The target was a DUF4926 domain-containing protein from Desulfoluna, and the sequence used may represent just one domain of it. Its site was a mostly helical surface, with hydrophobic side chains set among polar and charged ones and loops at the margins.

Target sequence: MGCIERYFKLRRGDIVFVKYTFEALDNLLVVTTVNRDRDIIVLRIAPGCEDEVERVLESFEGTVCLEEIEAPDFHESR

The binder was a 119-residue nanobody, numbered here sequentially along the chain rather than by an antibody scheme.

Starting binder: EVQLVESGGGLVQPGGSLRLSCAASGRTSSILLYGWFRQAPGQEREFVALINARSGVTDYSDSAKGRFTISRDNAKNTVYLQMNSLKPEDTGVYFCAAFVGSGPTKWYWGQGTQVTVSS

Computed backbone of the complex, before any changes:
Amino acid sequence: MGCIERYFKLRRGDIVFVKYTFEALDNLLVVTTVNRDRDIIVLRIAPGCEDEVERVLESFEGTVCLEEIEAPDFHESR
Amino acid sequence: EVQLVESGGGLVQPGGSLRLSCAASGRTSSILLYGWFRQAPGQEREFVALINARSGVTDYSDSAKGRFTISRDNAKNTVYLQMNSLKPEDTGVYFCAAFVGSGPTKWYWGQGTQVTVSS
């Protein structure tokens, strides 16, 4: 019943663009950088917002390369 | 629908300045963000600058920070990119972009204006 999380790898220079795009939609989701190389983000999506998020992701095609990945094992000591 | 028309590109010497303009038309009241991107031959399109159409908050790529300024005329549906201290590496086609939050939610793109920085 919690938020849906989707993880993406992208160029570091594209993060600002992607972050501002999703944040313009009234904060229905949160974009967070999840690694110290700053090339992986997570979208924490409210239930019911999945289709809107998908439309925005489709709008990046041809401009930003977003590679969806499985949730990383996020352990700095490892 | 949103239409974007860029202008102000041209040939300039290194160290020079140019001011790009982007006129928006159509469903302009629905625009949430404006942005500038650029593309050099053989390279991917690169983010340069953005501005929130409501708040006026701006952000820039590392290469643009300190040299370029994005701004918007509130009375017109026009966004600008002031480019100072131009370098040959800034050469490329500059695209205006606008993000609409409804019907449908997407980025719209202009056709671009050429900027060439060469001696």

All structures and binding changes were computed, not measured, and reflect how a model rated each predicted interface. At the outset, the nanobody met the target with all three CDRs and part of its framework. Each design was built on, and compared with, the best sequence so far, called the parent sequence.

The first design made the edit W107Y in the binder's CDR3, where the tryptophan lay against target F17, T21 and F60 and hydrogen-bonded to T21. In the prediction, the variant looked like neither a better nor a worse binder than the parent sequence, and it was not kept. Tyrosine reproduced those contacts, hydrogen bond included, which suggested that a smaller aromatic ring could do the same job.

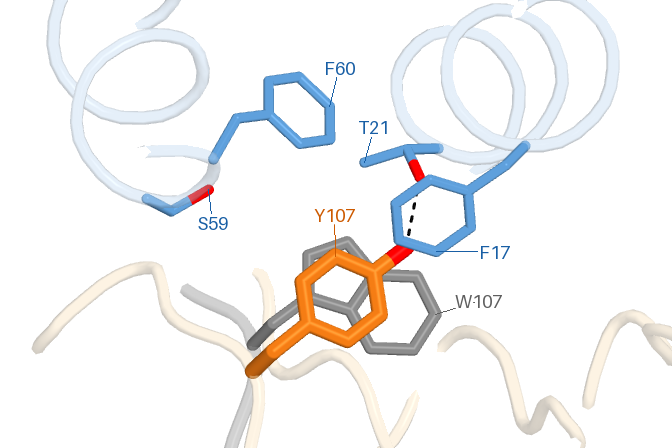
W107Y beside target F17, T21, S59 and F60, with the old side chain gray, the new one orange and target residues blue. Dashes in these pictures mark polar contacts in a single prediction; the discussion ignores those that don't recur across predictions.

L50D changed a CDR2 leucine that rested on target Y20. The edit appeared to compromise predicted binding severely and was dropped. The model could not place the variant reliably. Aspartate would have put a charge beside target V16, F17 and Y20, and shedding its water there was probably costly.

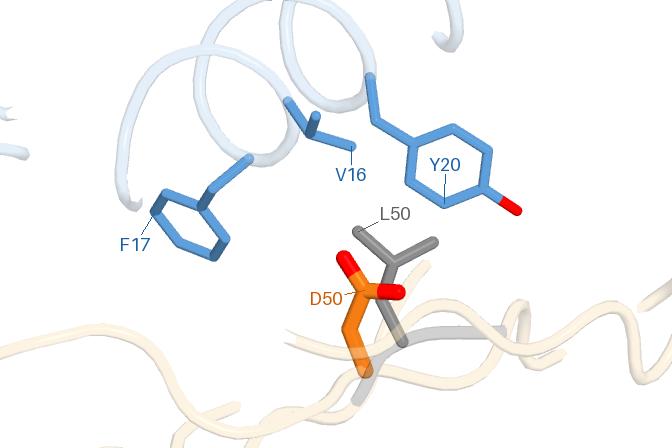
L50D with target V16, F17 and Y20.

T105I and W107L came together in CDR3. Binder T105 touched target L25 and V56, while W107 still sat against F17, T21 and F60. The pair was expected to raise affinity and entered the parent sequence. I105 reached target E52, R55 and V56, and L107 retained F17 and F60 while giving up T21 and its hydrogen bond. Binder L33 and L50 also gained contact with target F17. The aliphatic side chains may have allowed a closer fit, though neither edit could be credited alone.

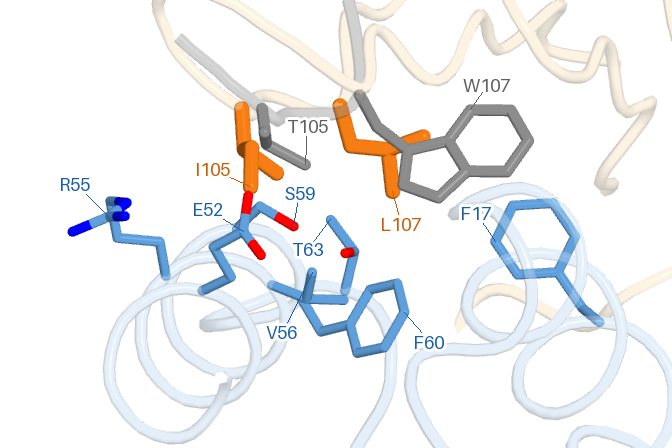
W107L and T105I with target F17, E52, R55, V56, S59, F60 and T63.

In CDR1, L32Y and L33M replaced neighboring leucines. Binder L32 contacted target A24 and L25, and L33 contacted F17, Y20 and T21. Basically, the edits pushed predicted binding steeply downward, so both leucines stayed. No dependable complex emerged. A bulkier ring at 32 or a more flexible chain at 33 could have spoiled the fit against the helix, but the two effects were not separated.

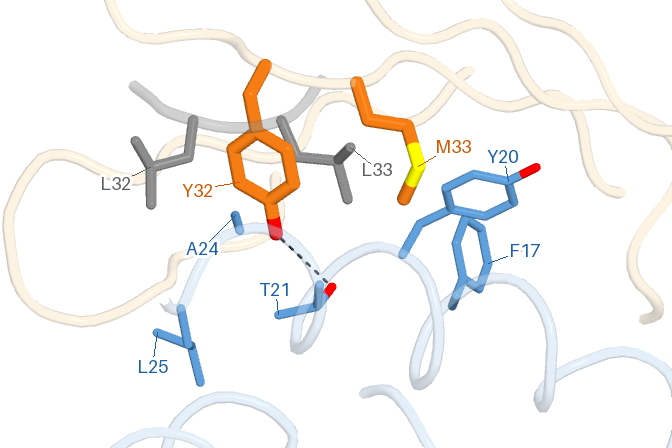
L33M and L32Y with target F17, Y20, T21, A24 and L25.

F99N altered the CDR3 phenylalanine that bridged target T21, L25 and V56. Within the binder, this change sharply decreased modelled affinity, and it was discarded. The variant's placement was too uncertain to read contacts from. A small polar amide was presumably a poor substitute for a broad nonpolar ring on this largely hydrophobic patch.

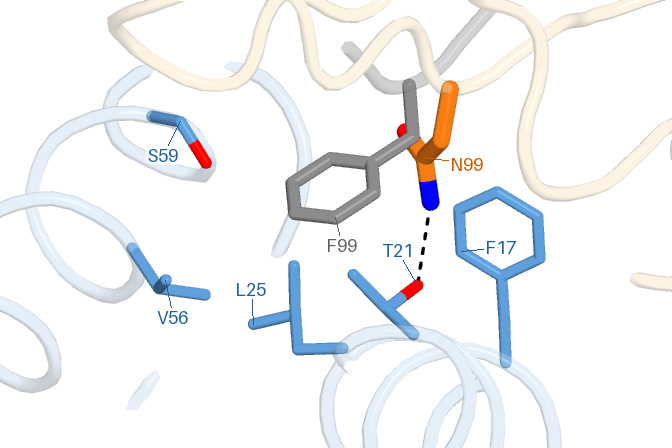
F99N with target F17, T21, L25, V56 and S59.

The next design combined G35A in CDR1 with K106Y in CDR3. The glycine only grazed target F17, and the lysine only grazed S59. With these edits, the complex was predicted to form more readily, and both were carried forward. A35 settled against F17. Y106 lay across target E52, R55 and V56, hydrogen-bonding to E52 and making a backbone hydrogen bond to S59, while binder I105 lost E52 and R55. The added methyl probably filled a small gap, and tyrosine offered both a flat face and a hydroxyl to a partly charged surface. Their separate shares remained unknown.

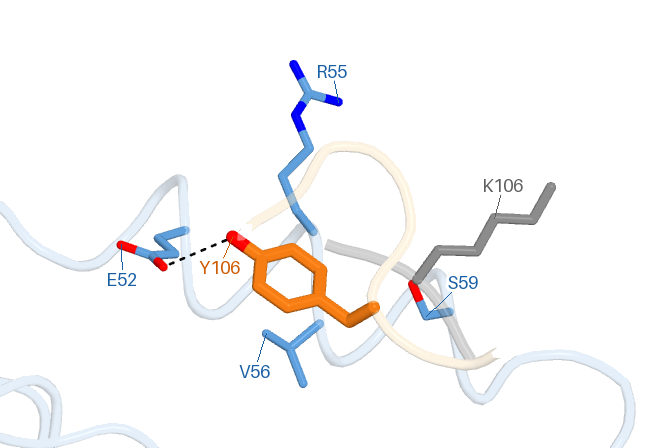
K106Y with target E52, R55, V56 and S59.

G101P substituted a CDR3 glycine that had only faint contact with target L25 and E52. The variant looked like a better binder in the model and became the parent sequence. Proline itself merely brushed target A24 and L25, but binder Y106 gained L25 and framework W109 gained V64, with some contacts lost elsewhere. Since proline restricts the backbone, the likely benefit was a loop held in a useful shape.

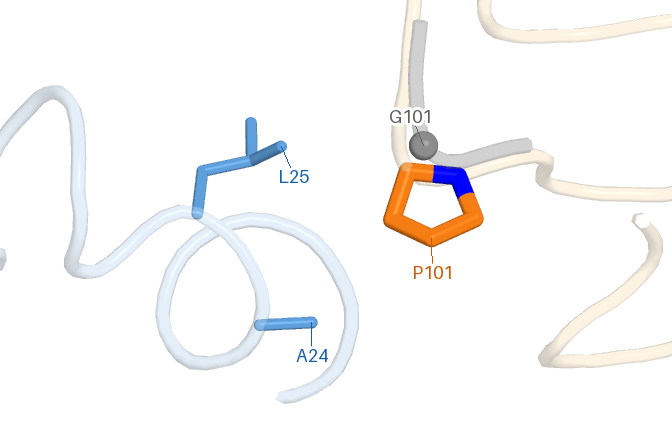
G101P with target A24 and L25.

A35Y was paired with V57K in CDR2. Binder A35 sat against target F17, and V57 skimmed Y20. These edits appeared to compromise predicted binding and were set aside. Y35 kept F17 and added a hydrogen bond to target T21, whereas K57 found no lasting partner. Binder L33 lost target Y20, and the framework lost both F37's contact with V64 and a salt bridge from E46 to target R11. The large ring may have unsettled its neighbors, although the lysine could also have contributed.

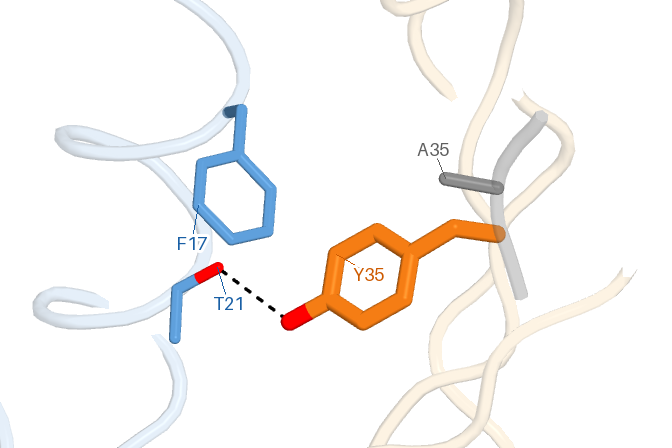
A35Y with target F17 and T21.

L50S and V57T both fell in CDR2. By then L50 covered target V16, F17 and Y20, while V57 remained at the fringe of Y20. The pair was expected to lower affinity greatly and was not adopted. S50 retained only a trace of contact with Y20, and T57 had no consistent contact. Taken with L50D, this pointed to the loss of hydrophobic bulk at 50 as the likelier cause.

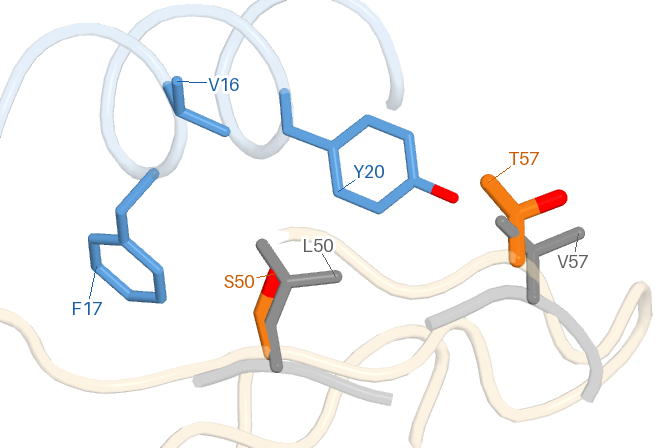
L50S and V57T with target V16, F17 and Y20.

F99Y and G103S were made together in CDR3. Binder F99 now nestled against target T21, L25 and F60, and G103 lightly touched E52. Basically, the pair drove predicted binding far downward, leaving the parent sequence unchanged. Y99 held only T21, S103 made no stable contact, and the salt bridge to target R11 disappeared. The extra hydroxyl may have been hard to accommodate among nonpolar neighbors, or the loop may have needed glycine's freedom at 103.

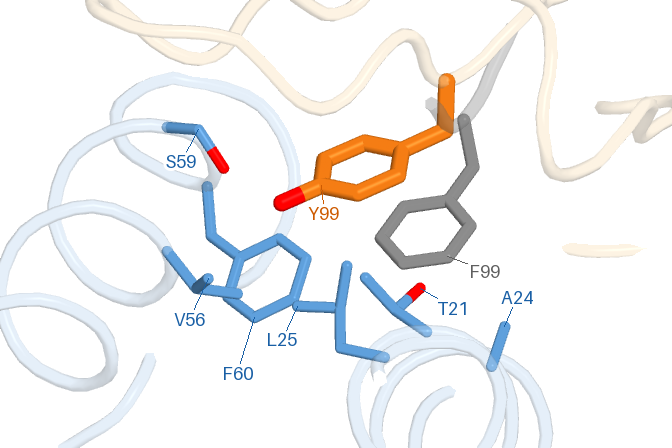
F99Y with target T21, A24, L25, V56, S59 and F60.

Another design joined A35G to Y106P. The alanine contacted target F17, while the tyrosine spanned L25, E52, R55 and V56 and had hydrogen bonds to E52 and S59. These changes decreased the binder's computed affinity by a wide margin and were rejected. G35 scarcely reached F17. P106 touched R55, V56 and S59 but lost L25, E52 and both hydrogen bonds, as suited a residue with neither a hydroxyl nor a backbone NH. A new backbone hydrogen bond from binder P101 to target R55 evidently did not compensate.

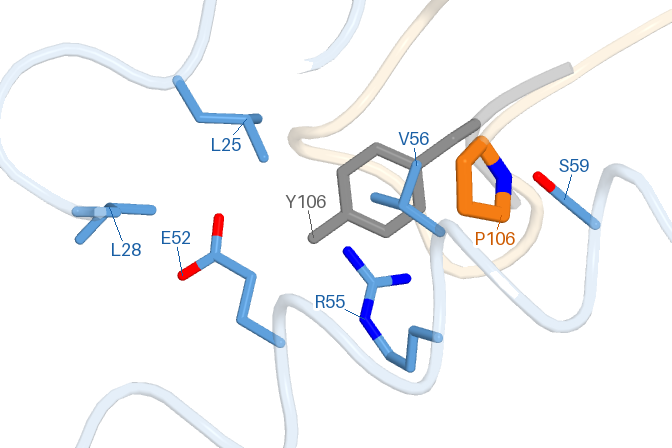
Y106P with target L25, L28, E52, R55, V56 and S59.

V57L in CDR2 and P104L in CDR3 changed peripheral residues, the valine close to target Y20 and the proline close to R55 and S59. With both leucines, the complex was predicted to form less readily, and neither was retained. L57 made no persistent contact and L104 only grazed R55. Binder Y106 lost target L25 and its backbone hydrogen bond to S59, so removing the nearby proline may have disturbed the way the loop presented it.

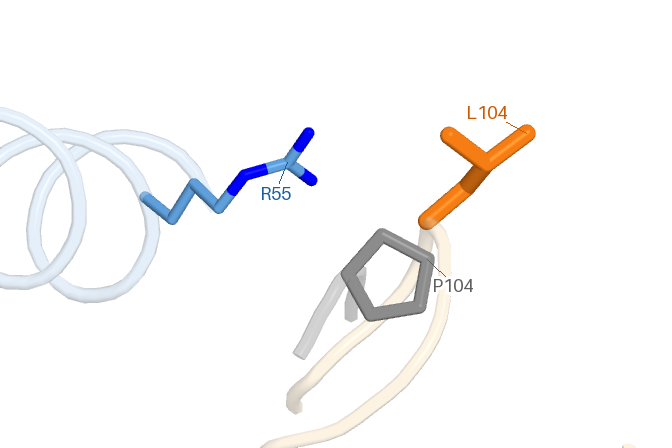
P104L with target R55.

A35M and F99Y replaced the binder alanine against target F17 and the phenylalanine against T21, L25 and F60. As modelled, the variant looked like a much worse binder than the parent sequence and was abandoned. It had no trustworthy binding arrangement. Methionine may have crowded F17, and tyrosine at 99 had now featured in two large losses, though always with another edit.

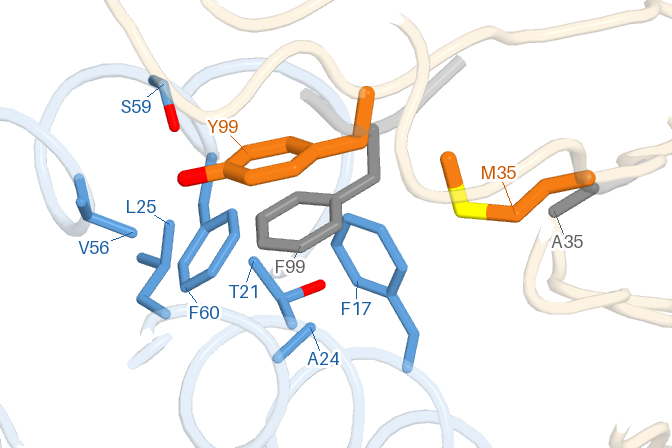
F99Y and A35M with target F17, T21, A24, L25, V56, S59 and F60.

D59F accompanied F99R. In CDR2, binder D59 touched target V16 and Y20 and hydrogen-bonded to Y20, while F99 occupied its patch on T21, L25 and F60. The edits appeared to damage predicted binding badly and were not kept. The binder shifted on the target. F59 preserved the V16 and Y20 contacts without the hydrogen bond, and R99 kept T21 and hydrogen-bonded to target S59 but left L25 and F60. That polar link seemed poor payment for the lost nonpolar contact, though either edit could have caused the shift.

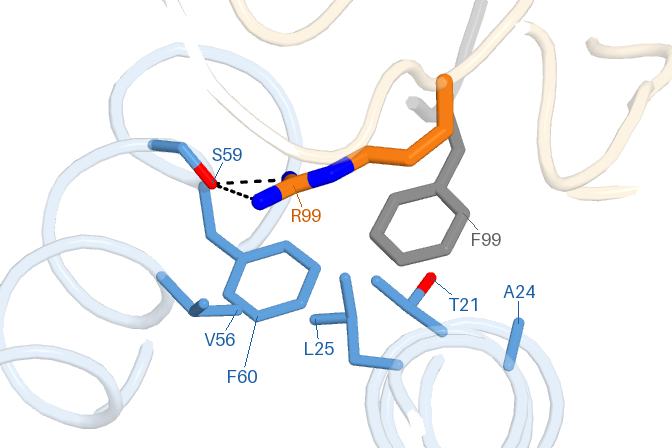
F99R with target T21, A24, L25, V56, S59 and F60.

L33F and Y106V exchanged the CDR1 leucine on target Y20 and T21 and the CDR3 tyrosine across L25, E52, R55 and V56. The combination was expected to lower affinity drastically, so the parent sequence stood. The model found no convincing way to seat it. Valine lacked tyrosine's reach and hydroxyl, and phenylalanine may have been too large at 33, but these were inferences from chemistry alone.

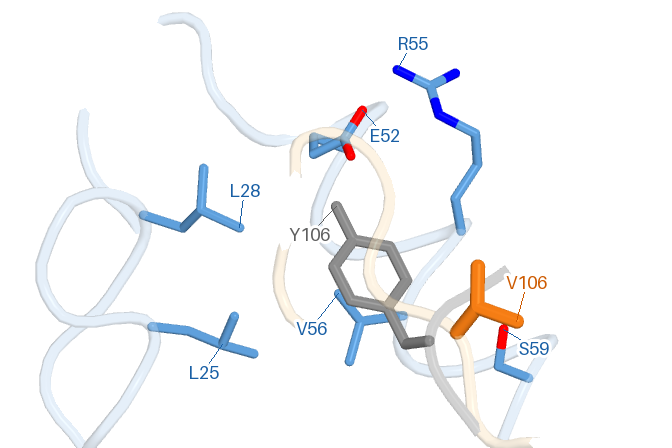
Y106V with target L25, L28, E52, R55, V56 and S59, the variant laid onto the earlier design's pose.

F99H and L107Y changed CDR3 residues that shared target F60, with F99 also on T21 and L25 and L107 on F17 and S59. Basically, they pushed computed binding a long way down and were dropped. The complex was too uncertain to interpret. Tyrosine at 107 had matched tryptophan in the starting background, so suspicion leaned toward the smaller, more polar histidine, although the surroundings of 107 had since changed.

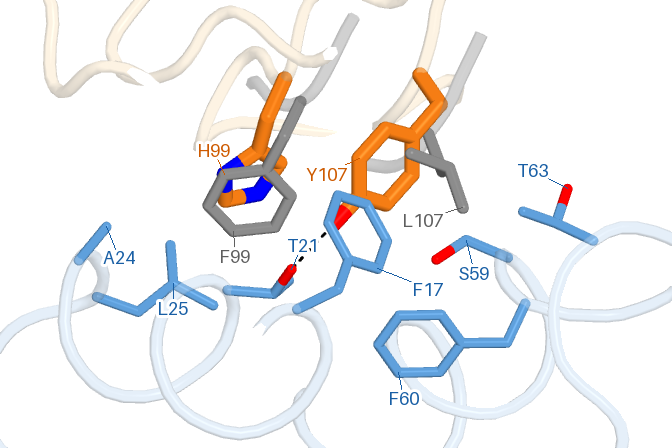
L107Y and F99H with target F17, T21, A24, L25, S59, F60 and T63.

Y106K and L107W restored the starting residues in place of the tyrosine bonded to target E52 and S59 and the leucine against F17, S59 and F60. Within the binder, the reversions greatly decreased predicted affinity and were not adopted. K106 only brushed S59. W107 kept leucine's contacts and added T21, but binder A35 lost F17 and L33 lost Y20. Losing tyrosine's broad footprint probably mattered, and tryptophan may also have held CDR1 away from the helix.

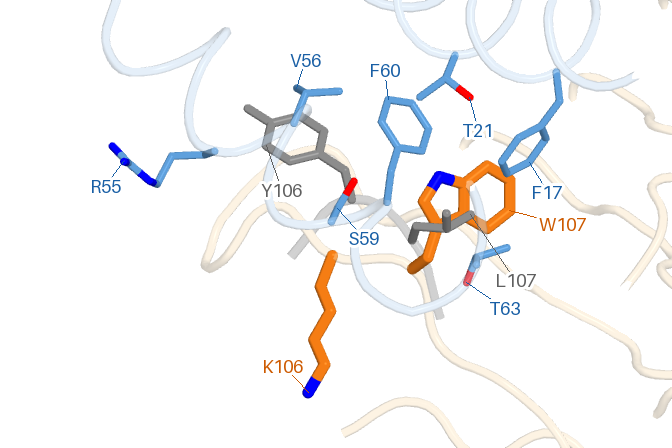
L107W and Y106K with target F17, T21, R55, V56, S59, F60 and T63.

I105Y and L107V replaced a CDR3 isoleucine that by then hardly met target S59 and the leucine on F17, S59 and F60. With these edits, the complex was expected to form less readily, and the parent sequence was retained. Y105 found no regular partner, V107 reached only F60, and binder Y106 lost its backbone hydrogen bond to S59. Valine was probably too short to span F17 and F60, though its effect was not isolated.

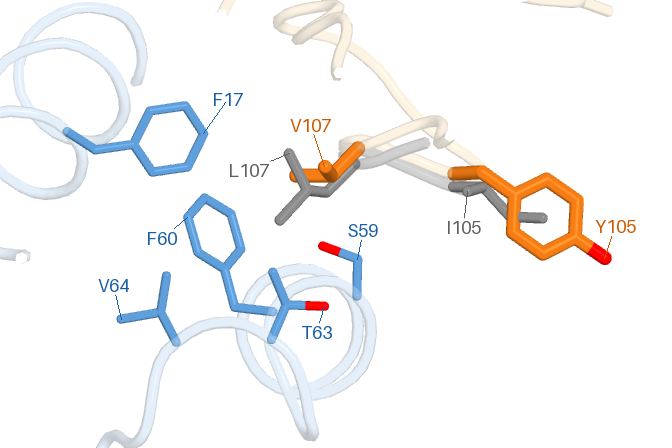
L107V and I105Y with target F17, S59, F60, T63 and V64.

The best design overall was therefore the one completed by G101P, which also carried G35A, T105I, K106Y and W107L. It was predicted to bind far better than the start, with a confidently modelled interface.

Final binder: EVQLVESGGGLVQPGGSLRLSCAASGRTSSILLYAWFRQAPGQEREFVALINARSGVTDYSDSAKGRFTISRDNAKNTVYLQMNSLKPEDTGVYFCAAFVPSGPIYLYWGQGTQVTVSS

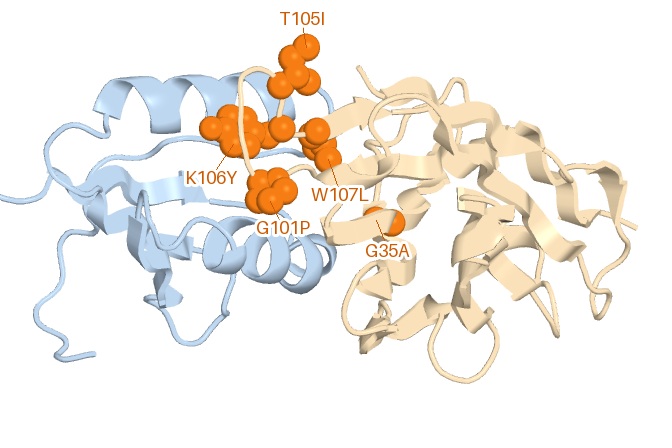
The final complex, with the target pale blue, the binder pale orange and side chains that differ from the start as orange spheres.

The predictions favored close nonpolar coverage of target V16, F17, Y20, T21, L25 and F60, supplied by binder leucines at 33, 50 and 107, a small alanine at 35 and phenylalanine at 99. They favored tyrosine at 106, to cover target R55 and V56 and hydrogen-bond to E52, in a loop with prolines at 101 and 104. Around this core, binder D59 hydrogen-bonded to target Y20, and the framework contributed F37 and F47 against F17, W109 against T63 and V64, and E46's salt bridge to R11.

The clearest things to avoid, each tested alone, were aspartate at 50 and asparagine at 99. Paired edits also argued, less directly, against other polar residues at those positions, extra bulk at 33 or 35, a shorter side chain at 107 and removal of Y106. In these predictions, a new hydrogen bond did not rescue designs that disturbed the close nonpolar fit.